The binder covers a surface of the TonB C-terminal domain-containing protein from Saprospirales that spans a largely hydrophobic helical patch, neighbouring strands rich in aromatic residues, and a lysine-bearing loop. The starting design is an 82-residue minibinder that meets this surface with its first two helices and the loop between them.

Target sequence: MYGIRLIFSTSILFLALNSLQAQSFTSNPLAQDDLPKVFVLGDHEAQYEELLISYEQSLLQVCDLDMDKAFNVWMSMVEELEAYATTIDYDINGIRAWFHVFFDSDGSVDHIAFHLKPQSRNVDLDEFTAFLSSFINLYKVPMTTTNRYFNYTSVAFPSHYQQMKGEGN

Starting binder sequence: MNKMEIYLDQVLDPDEDEDPEELRIQLKGAFEWVALLIARYKRTVKEAEDEEAEEEAEEELEILEKALEKLEKLKEKVEEAE

Modelled complex:
């Protein structure tokens, strides 16, 4: 079962790597040793610490401490990530991960640092990294803010966000 | 389950099998999140115009203060494992 998938995966990875390298050199706003857009927590400690300093506001803060707004913004992103996984036929059911996401003021995603929970240690890190990378190239939060911001939470897939929308009212 | 509890389940999701360093990073985030909301709900209680609004804010504050206690205990466990 490897022939078609291996050829497809190899071609996509090669094109994505070339695109990411060009983007890093031309837009280098963080100028920090070619930090990938998506990386495993712990792999880039110095650059991660610089992101913590550079992104001073949380999603909750840019939403004026409105928990409903912040929750809906985040869970809408998670729901779109799940829909994207379905679109590309990538099975993320049962994956649990912790995410630290860094957003630009226009809603684009600058970086994701992630950690797979112990129950998900069998997940291929390179595939999951590529999955997240391709998603954030396509995704933009439909909200503009004055400042860039971050959010960190754990997510279990499926998130059941539709079920959560009616709770707490 | 109210939205505060849903949020807390996502922010306070420790796993005993996680590396202490990964737990420490999650704890820093959870402490910041809880501290921001405690300050917000303390202000809401102080400025409440009627008893219903005050009681609702106090319920949220109680949940947050219990979450802070859990965070402090988990922090101690992580520091002892070092």
């Amino acid at each position: 079962m490897y022939g078609i998938r291996l050829i497809f995966s190899t071609s996509i990875l090669f094109l994505a790597l070339n695109s990411l390298q060009a983007q890093s050199f031309t837009s280098n706003p963080l100028a920090q040793d070619d930090l990938p857009k998506v990386f495993v927590l712990g792999d880039h400690e110095a650059q991660y610490e610089e992101l913590l300093i550079s992104y001073e506001q949380s999603l909750l803060q840019v939403c004026d401490l409105d928990m409903d707004k912040a929750f809906n913004v985040w869970m809408s992103m998670v729901e779109e990530l799940e829909a994207y996984a379905t679109t590309i036929d990538y099975d993320i059911n049962g994956i649990r991960a912790w995410f630290h996401v860094f957003f630009d003021s226009d809603g684009s995603v600058d970086h994701i640092a992630f950690h797979l929970k112990p129950q998900s240690r069998n997940v291929d890190l390179d595939e999951f990294t590529a999955f997240l990378s391709s998603f954030i190239n396509l995704y933009k939060v439909p909200m503009t803010t004055t400042n860039r911001y971050f959010n960190y939470t754990s997510v279990a897939f499926p998130s059941h966000y539709q079920q959560m929308k009616g709770e707490g009212n | 389950m109210n939205k505060m509890e849903i949020y807390l389940d996502q922010v306070l999701d420790p796993d005993e099998d996680e590396d202490p360093e990964e737990l420490r990073i999650q704890l820093k985030g959870a402490f910041e999140w809880v501290a921001l909301l405690i300050a917000r709900y303390k202000r809401t209680v102080k400025e409440a115009e009627d008893e219903e609004a005050e009681e609702e804010a106090e319920e949220e504050l109680e949940i947050l203060e219990k979450a802070l206690e859990k965070l402090e205990k988990l922090k101690e466990k992580v520091e002892e494992a070092e």

All structures and binding outcomes here are computed estimates, and none has been measured.

## Candidate 1: Q26L

The binder's Gln26, in helix 2, rests on target Trp98 and hydrogen-bonds to target Lys117. Q26L brings a large predicted loss, and no reliable binding pose emerges. Leucine's side chain cannot hydrogen-bond, so it may be a poor neighbour for the charged lysine.

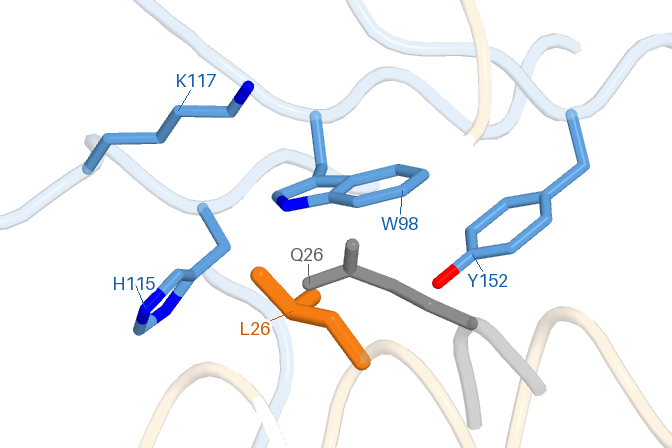
Q26L beside target Trp98, His115, Lys117 and Tyr152, with the old side chain gray, the new one orange and target residues blue. These views use one predicted model apiece and draw its polar contacts as dashes; the text goes by what most predictions agree on, which may be fewer bonds.

## Candidate 2: G29I and Y41V

In helix 2, the Gly29 backbone hydrogen-bonds to target Tyr152, while Tyr41 only grazes target Met67. With G29I and Y41V, predicted binding is much weaker. The binder's placement becomes uncertain. Isoleucine may obstruct a close approach that glycine allows, though neither substitution is tested alone.

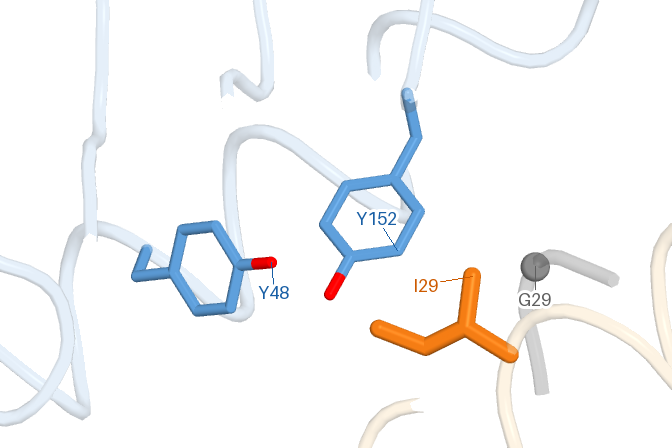
G29I with target Tyr48 and Tyr152.

## Candidate 3: N2Y

N2Y replaces an asparagine near the binder's N-terminus that has no lasting contact with the target. The substitution is predicted to be strongly deleterious. No dependable complex is modelled, which the contacts do not explain.

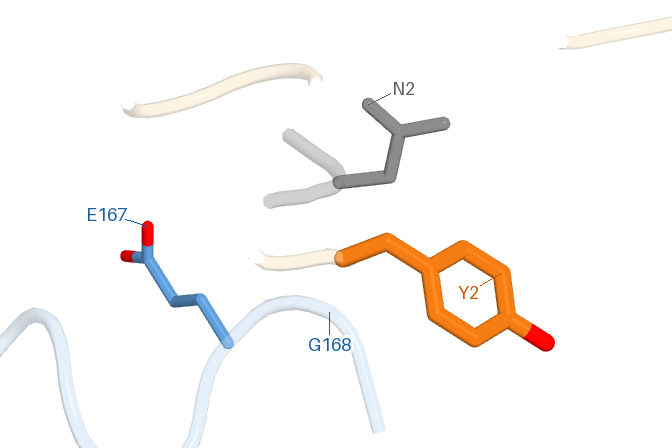
N2Y laid onto the earlier pose, near target Glu167 and Gly168.

## Candidate 4: Y7V

Tyr7, in binder helix 1, lies against target Met67 and Phe71. Y7V is predicted to be neutral and is not carried forward. Valine keeps those partners and binder Lys3 also settles against them, while binder Ile25 loses target Trp98 and binder Glu32 loses its bond to target Tyr152. A smaller nonpolar group seems sufficient here.

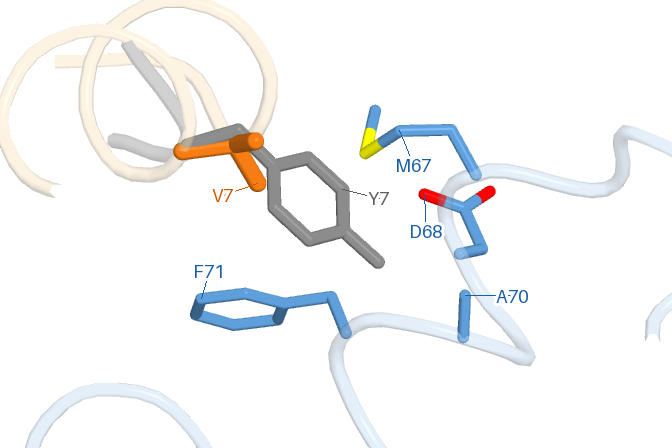
Y7V among target Met67, Asp68, Ala70 and Phe71.

## Candidate 5: Q10I

Q10I alters a helix 1 glutamine whose backbone hydrogen-bonds to target Ser154. The candidate is predicted to bind far more weakly, with no well-defined pose. Isoleucine branches right beside the main chain and may disturb the geometry of that pairing.

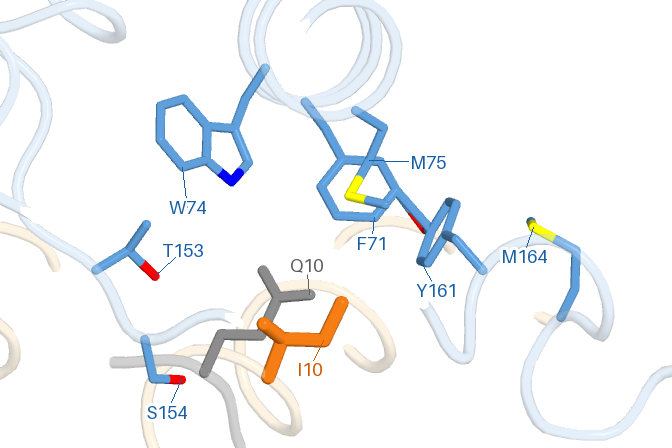
Q10I with target Phe71, Trp74, Met75, Thr153 and Ser154.

## Candidate 6: Y7Q and Y41E

Y7Q replaces the ring lying on target Met67 and Phe71, and Y41E replaces one that merely brushes Met67. Together they are predicted to be very harmful. The complex cannot be modelled with confidence. A polar amide probably suits the hydrophobic patch poorly, although the added glutamate could also contribute.

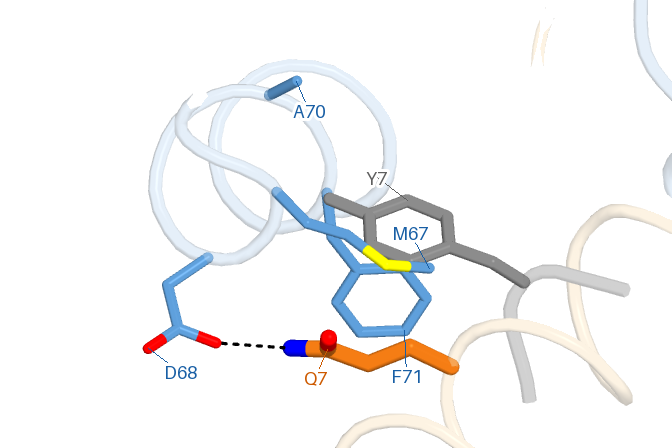
Y7Q beside target Met67, Asp68, Ala70 and Phe71.

## Candidate 7: Y7N

Y7N changes only the binder tyrosine that covers target Met67 and Phe71. The predicted loss is large, and no convincing pose remains. Since the similarly sized valine is tolerated, asparagine's polarity or its low preference for helices is a likelier cause than lost bulk.

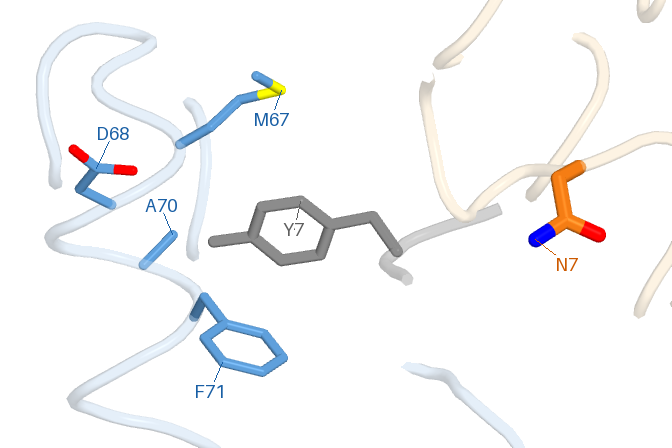
Y7N laid onto the earlier pose, with target Met67, Asp68, Ala70 and Phe71.

## Candidate 8: M4K and R40K

Met4 in helix 1 touches target Met67, while Arg40 in helix 2 lies along target Leu65 and hydrogen-bonds to its backbone. Predicted binding is far weaker with M4K and R40K. The binder finds no settled position. A charge against Met67 is a plausible cause, but the effects of the two substitutions cannot be separated.

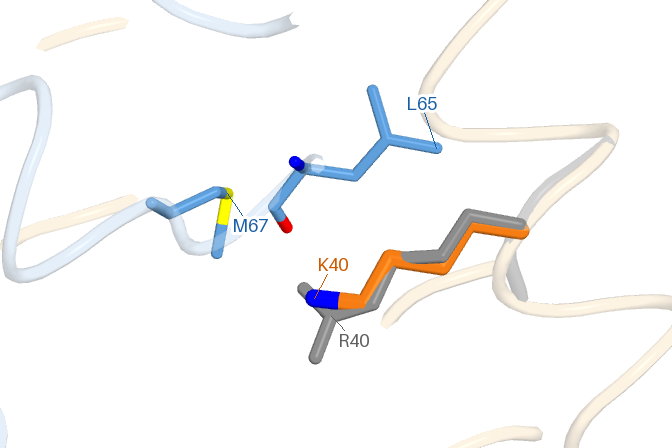
R40K laid onto the earlier pose, next to target Leu65 and Met67.

## Candidate 9: G29R

G29R adds a long, charged side chain where the binder's backbone bonds to target Tyr152. It is predicted to be highly deleterious and yields no trustworthy pose. Taken with the isoleucine candidate, this suggests little room for bulk at position 29.

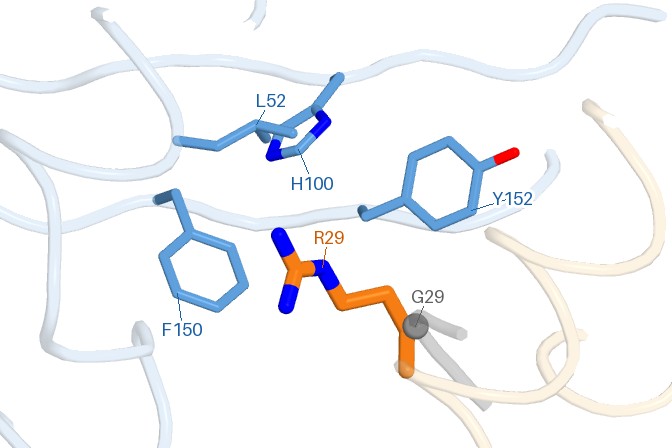
G29R with target Leu52, His100, Phe150 and Tyr152.

## Candidate 10: E18G and E32Q

Glu18, in the binder's loop, hydrogen-bonds to target His115, forms a salt bridge with target Lys117 and touches target Pro118. Glu32, in helix 2, hydrogen-bonds to target Tyr152. E18G with E32Q gives a large predicted loss, leaving the starting design as the running best. The pose is unresolved. Glycine removes the lysine's charge partner and may loosen the loop, though E32Q could share the blame.

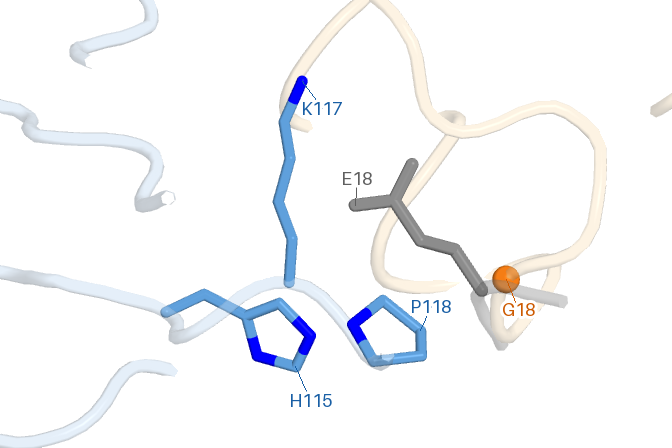
E18G near target His115, Lys117 and Pro118.

## Candidate 11: E18D

E18D shortens the same loop acid, which contacts target His115, Lys117 and Pro118. This candidate is predicted to bind more tightly and becomes the running best.

Asp18 retains only the salt bridge to Lys117. Binder Lys3 gains contact with target Met67 and Phe71, and binder Tyr7 with target Ala70. Meanwhile, binder Ile25 leaves target Leu41 and Trp98, and binder Glu32 loses its bond to target Tyr152. The shorter acid may preserve the charge pair while letting helix 1 sit more snugly.

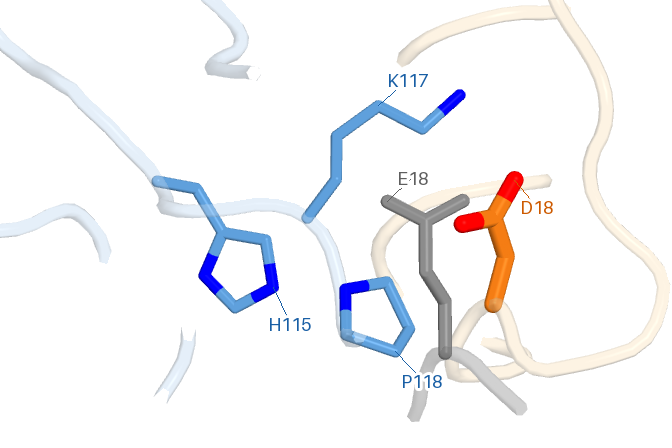
E18D beside target His115, Lys117 and Pro118.

## Candidate 12: E22H

Glu22, in helix 2, leans on target His115 and hydrogen-bonds to it. E22H makes predicted binding much weaker than that of the running best.

His22 touches target Leu41 and His115 and bonds to the Leu41 backbone. Binder Asp18 and Gln26 gain hydrogen bonds to target His115 and Trp98, respectively. However, binder Lys3, Ile6 and Tyr7 lose their respective contacts with target Met67, Phe71 and Ala70. The ring may win local interactions at the expense of helix 1 packing.

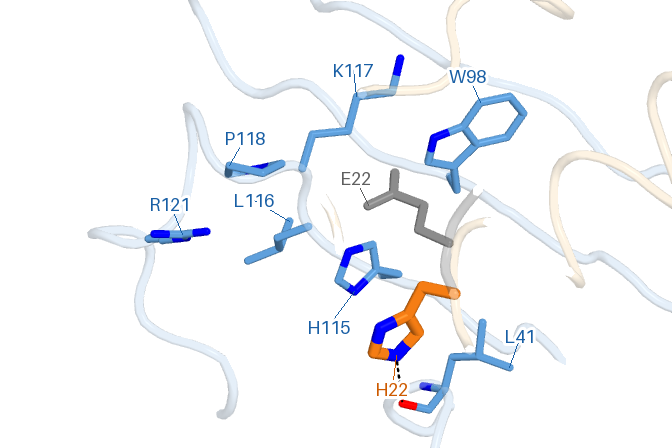
E22H with target Leu41, Trp98, His115 and Lys117.

## Candidate 13: L8I

L8I affects a helix 1 leucine with no persistent target partner. The substitution is predicted to be very harmful, and the binder is no longer reliably placed. Interface contacts offer no explanation, though isoleucine's branching might strain the helix.

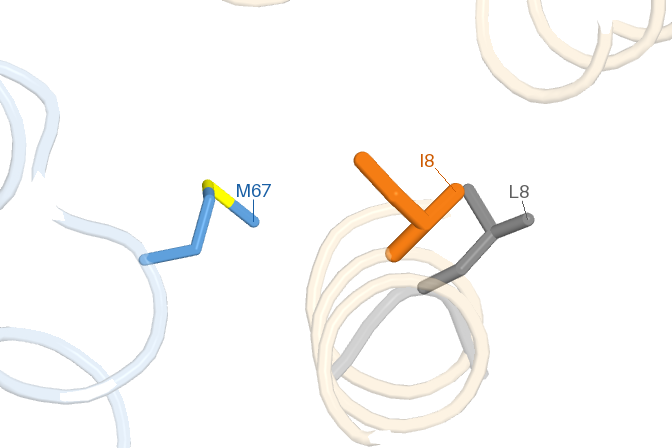
L8I and target Met67.

## Candidate 14: Q10M and E21D

Binder Gln10 now touches target Thr153 while its backbone pairs with target Ser154; Glu21, in helix 2, has no consistent target contact. Q10M and E21D together give a predicted gain, and both join E18D in the running best.

Met10 keeps Thr153 and the backbone pairing, and also reaches target Phe71, Trp74 and Met75. Asp21 remains unengaged. Flexible, unbranched methionine may fit this hydrophobic pocket where isoleucine cannot, although its contribution is not isolated.

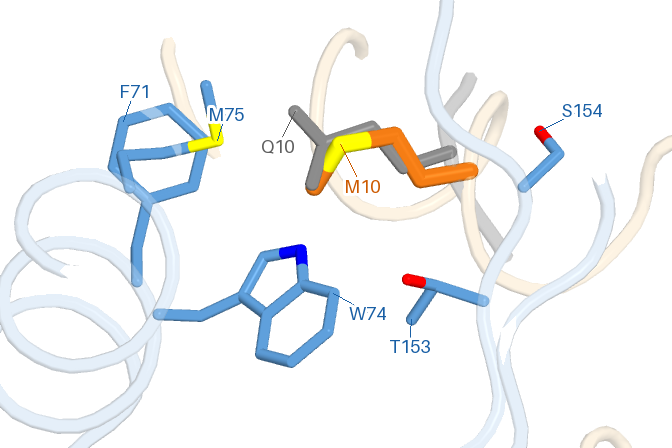
Q10M among target Phe71, Trp74, Met75, Thr153 and Ser154.

## Candidate 15: E22Q and R40Q

In the running best, Glu22 rests against target Leu41 and His115, and Arg40 contacts target Leu65 and bonds to its backbone. The pair E22Q and R40Q is predicted to be beneficial, and both are carried forward.

Gln22 stays on His115, and Gln40 stays on Leu65 without the hydrogen bond. No added contact explains the gain. Neutral amides may simply cost less to bury partly than charged groups do.

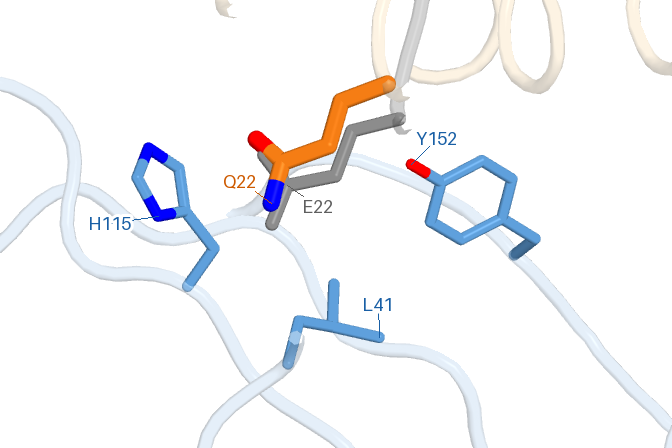
E22Q near target Leu41, His115 and Tyr152.

## Candidate 16: I25R

Ile25, in helix 2, currently lies against target Tyr152. With I25R, predicted binding is stronger, and the substitution is kept.

Arg25 extends across target Leu41, Tyr48 and Tyr152 and forms a salt bridge with target Glu45. In the binder's loop, Asp15 gains a salt bridge with target Lys117, and Asp18 touches and hydrogen-bonds to target His115. Arginine probably suits this site because its long stem covers nonpolar surface while its tip reaches the acid.

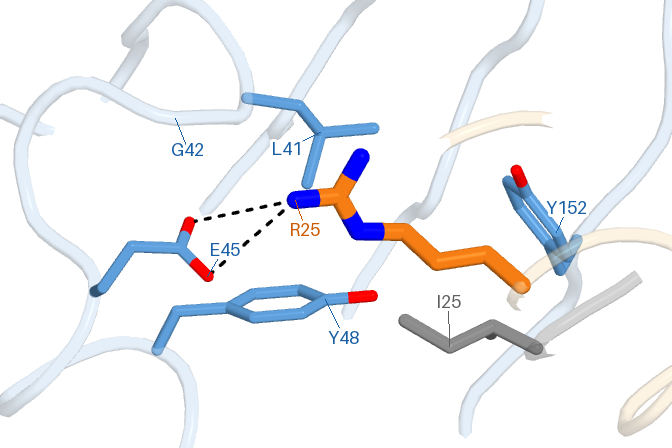
I25R with target Leu41, Gly42, Glu45, Tyr48 and Tyr152.

## The resulting design

The overall best carries Q10M, E18D, E21D, E22Q, I25R and R40Q. It is predicted to bind far more tightly than the starting design, and its interface is modelled with confidence.

Final binder sequence: MNKMEIYLDMVLDPDEDDDPDQLRRQLKGAFEWVALLIAQYKRTVKEAEDEEAEEEAEEELEILEKALEKLEKLKEKVEEAE

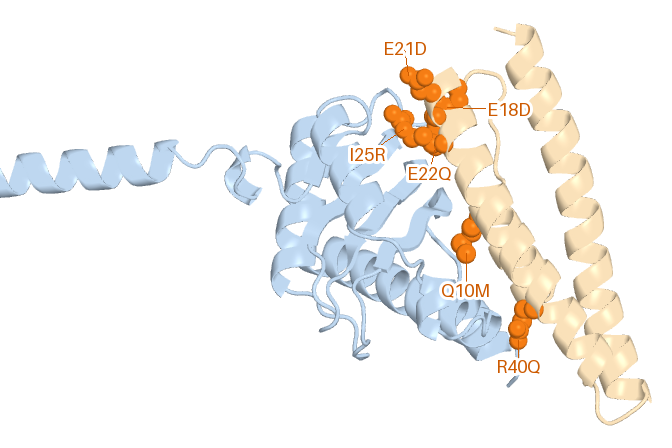
The whole final complex, with the target pale blue, the binder pale orange and the substituted side chains as orange spheres.

The predictions favor nonpolar side chains at binder positions 4, 6 and 7 over target Met67 and Phe71, and a flexible hydrophobic residue at 10 that reaches target Trp74 and Met75 while keeping its backbone paired with target Ser154. Binder Trp33, Leu36 and Leu37 extend this cover over target Leu60.

They also favor an acidic binder loop, with aspartates at 13, 15 and 18 around target His115 and Lys117, and a long, positive side chain at 25 facing target Glu45. Glutamine suits position 26 and, as a jointly tested pair, positions 22 and 40.

The predictions argue against bulk at binder position 29, polar amides at 7, isoleucine at 10, histidine at 22 and leucine at 26. Even positions without lasting target contacts, such as 2 and 8, cannot be assumed free to vary.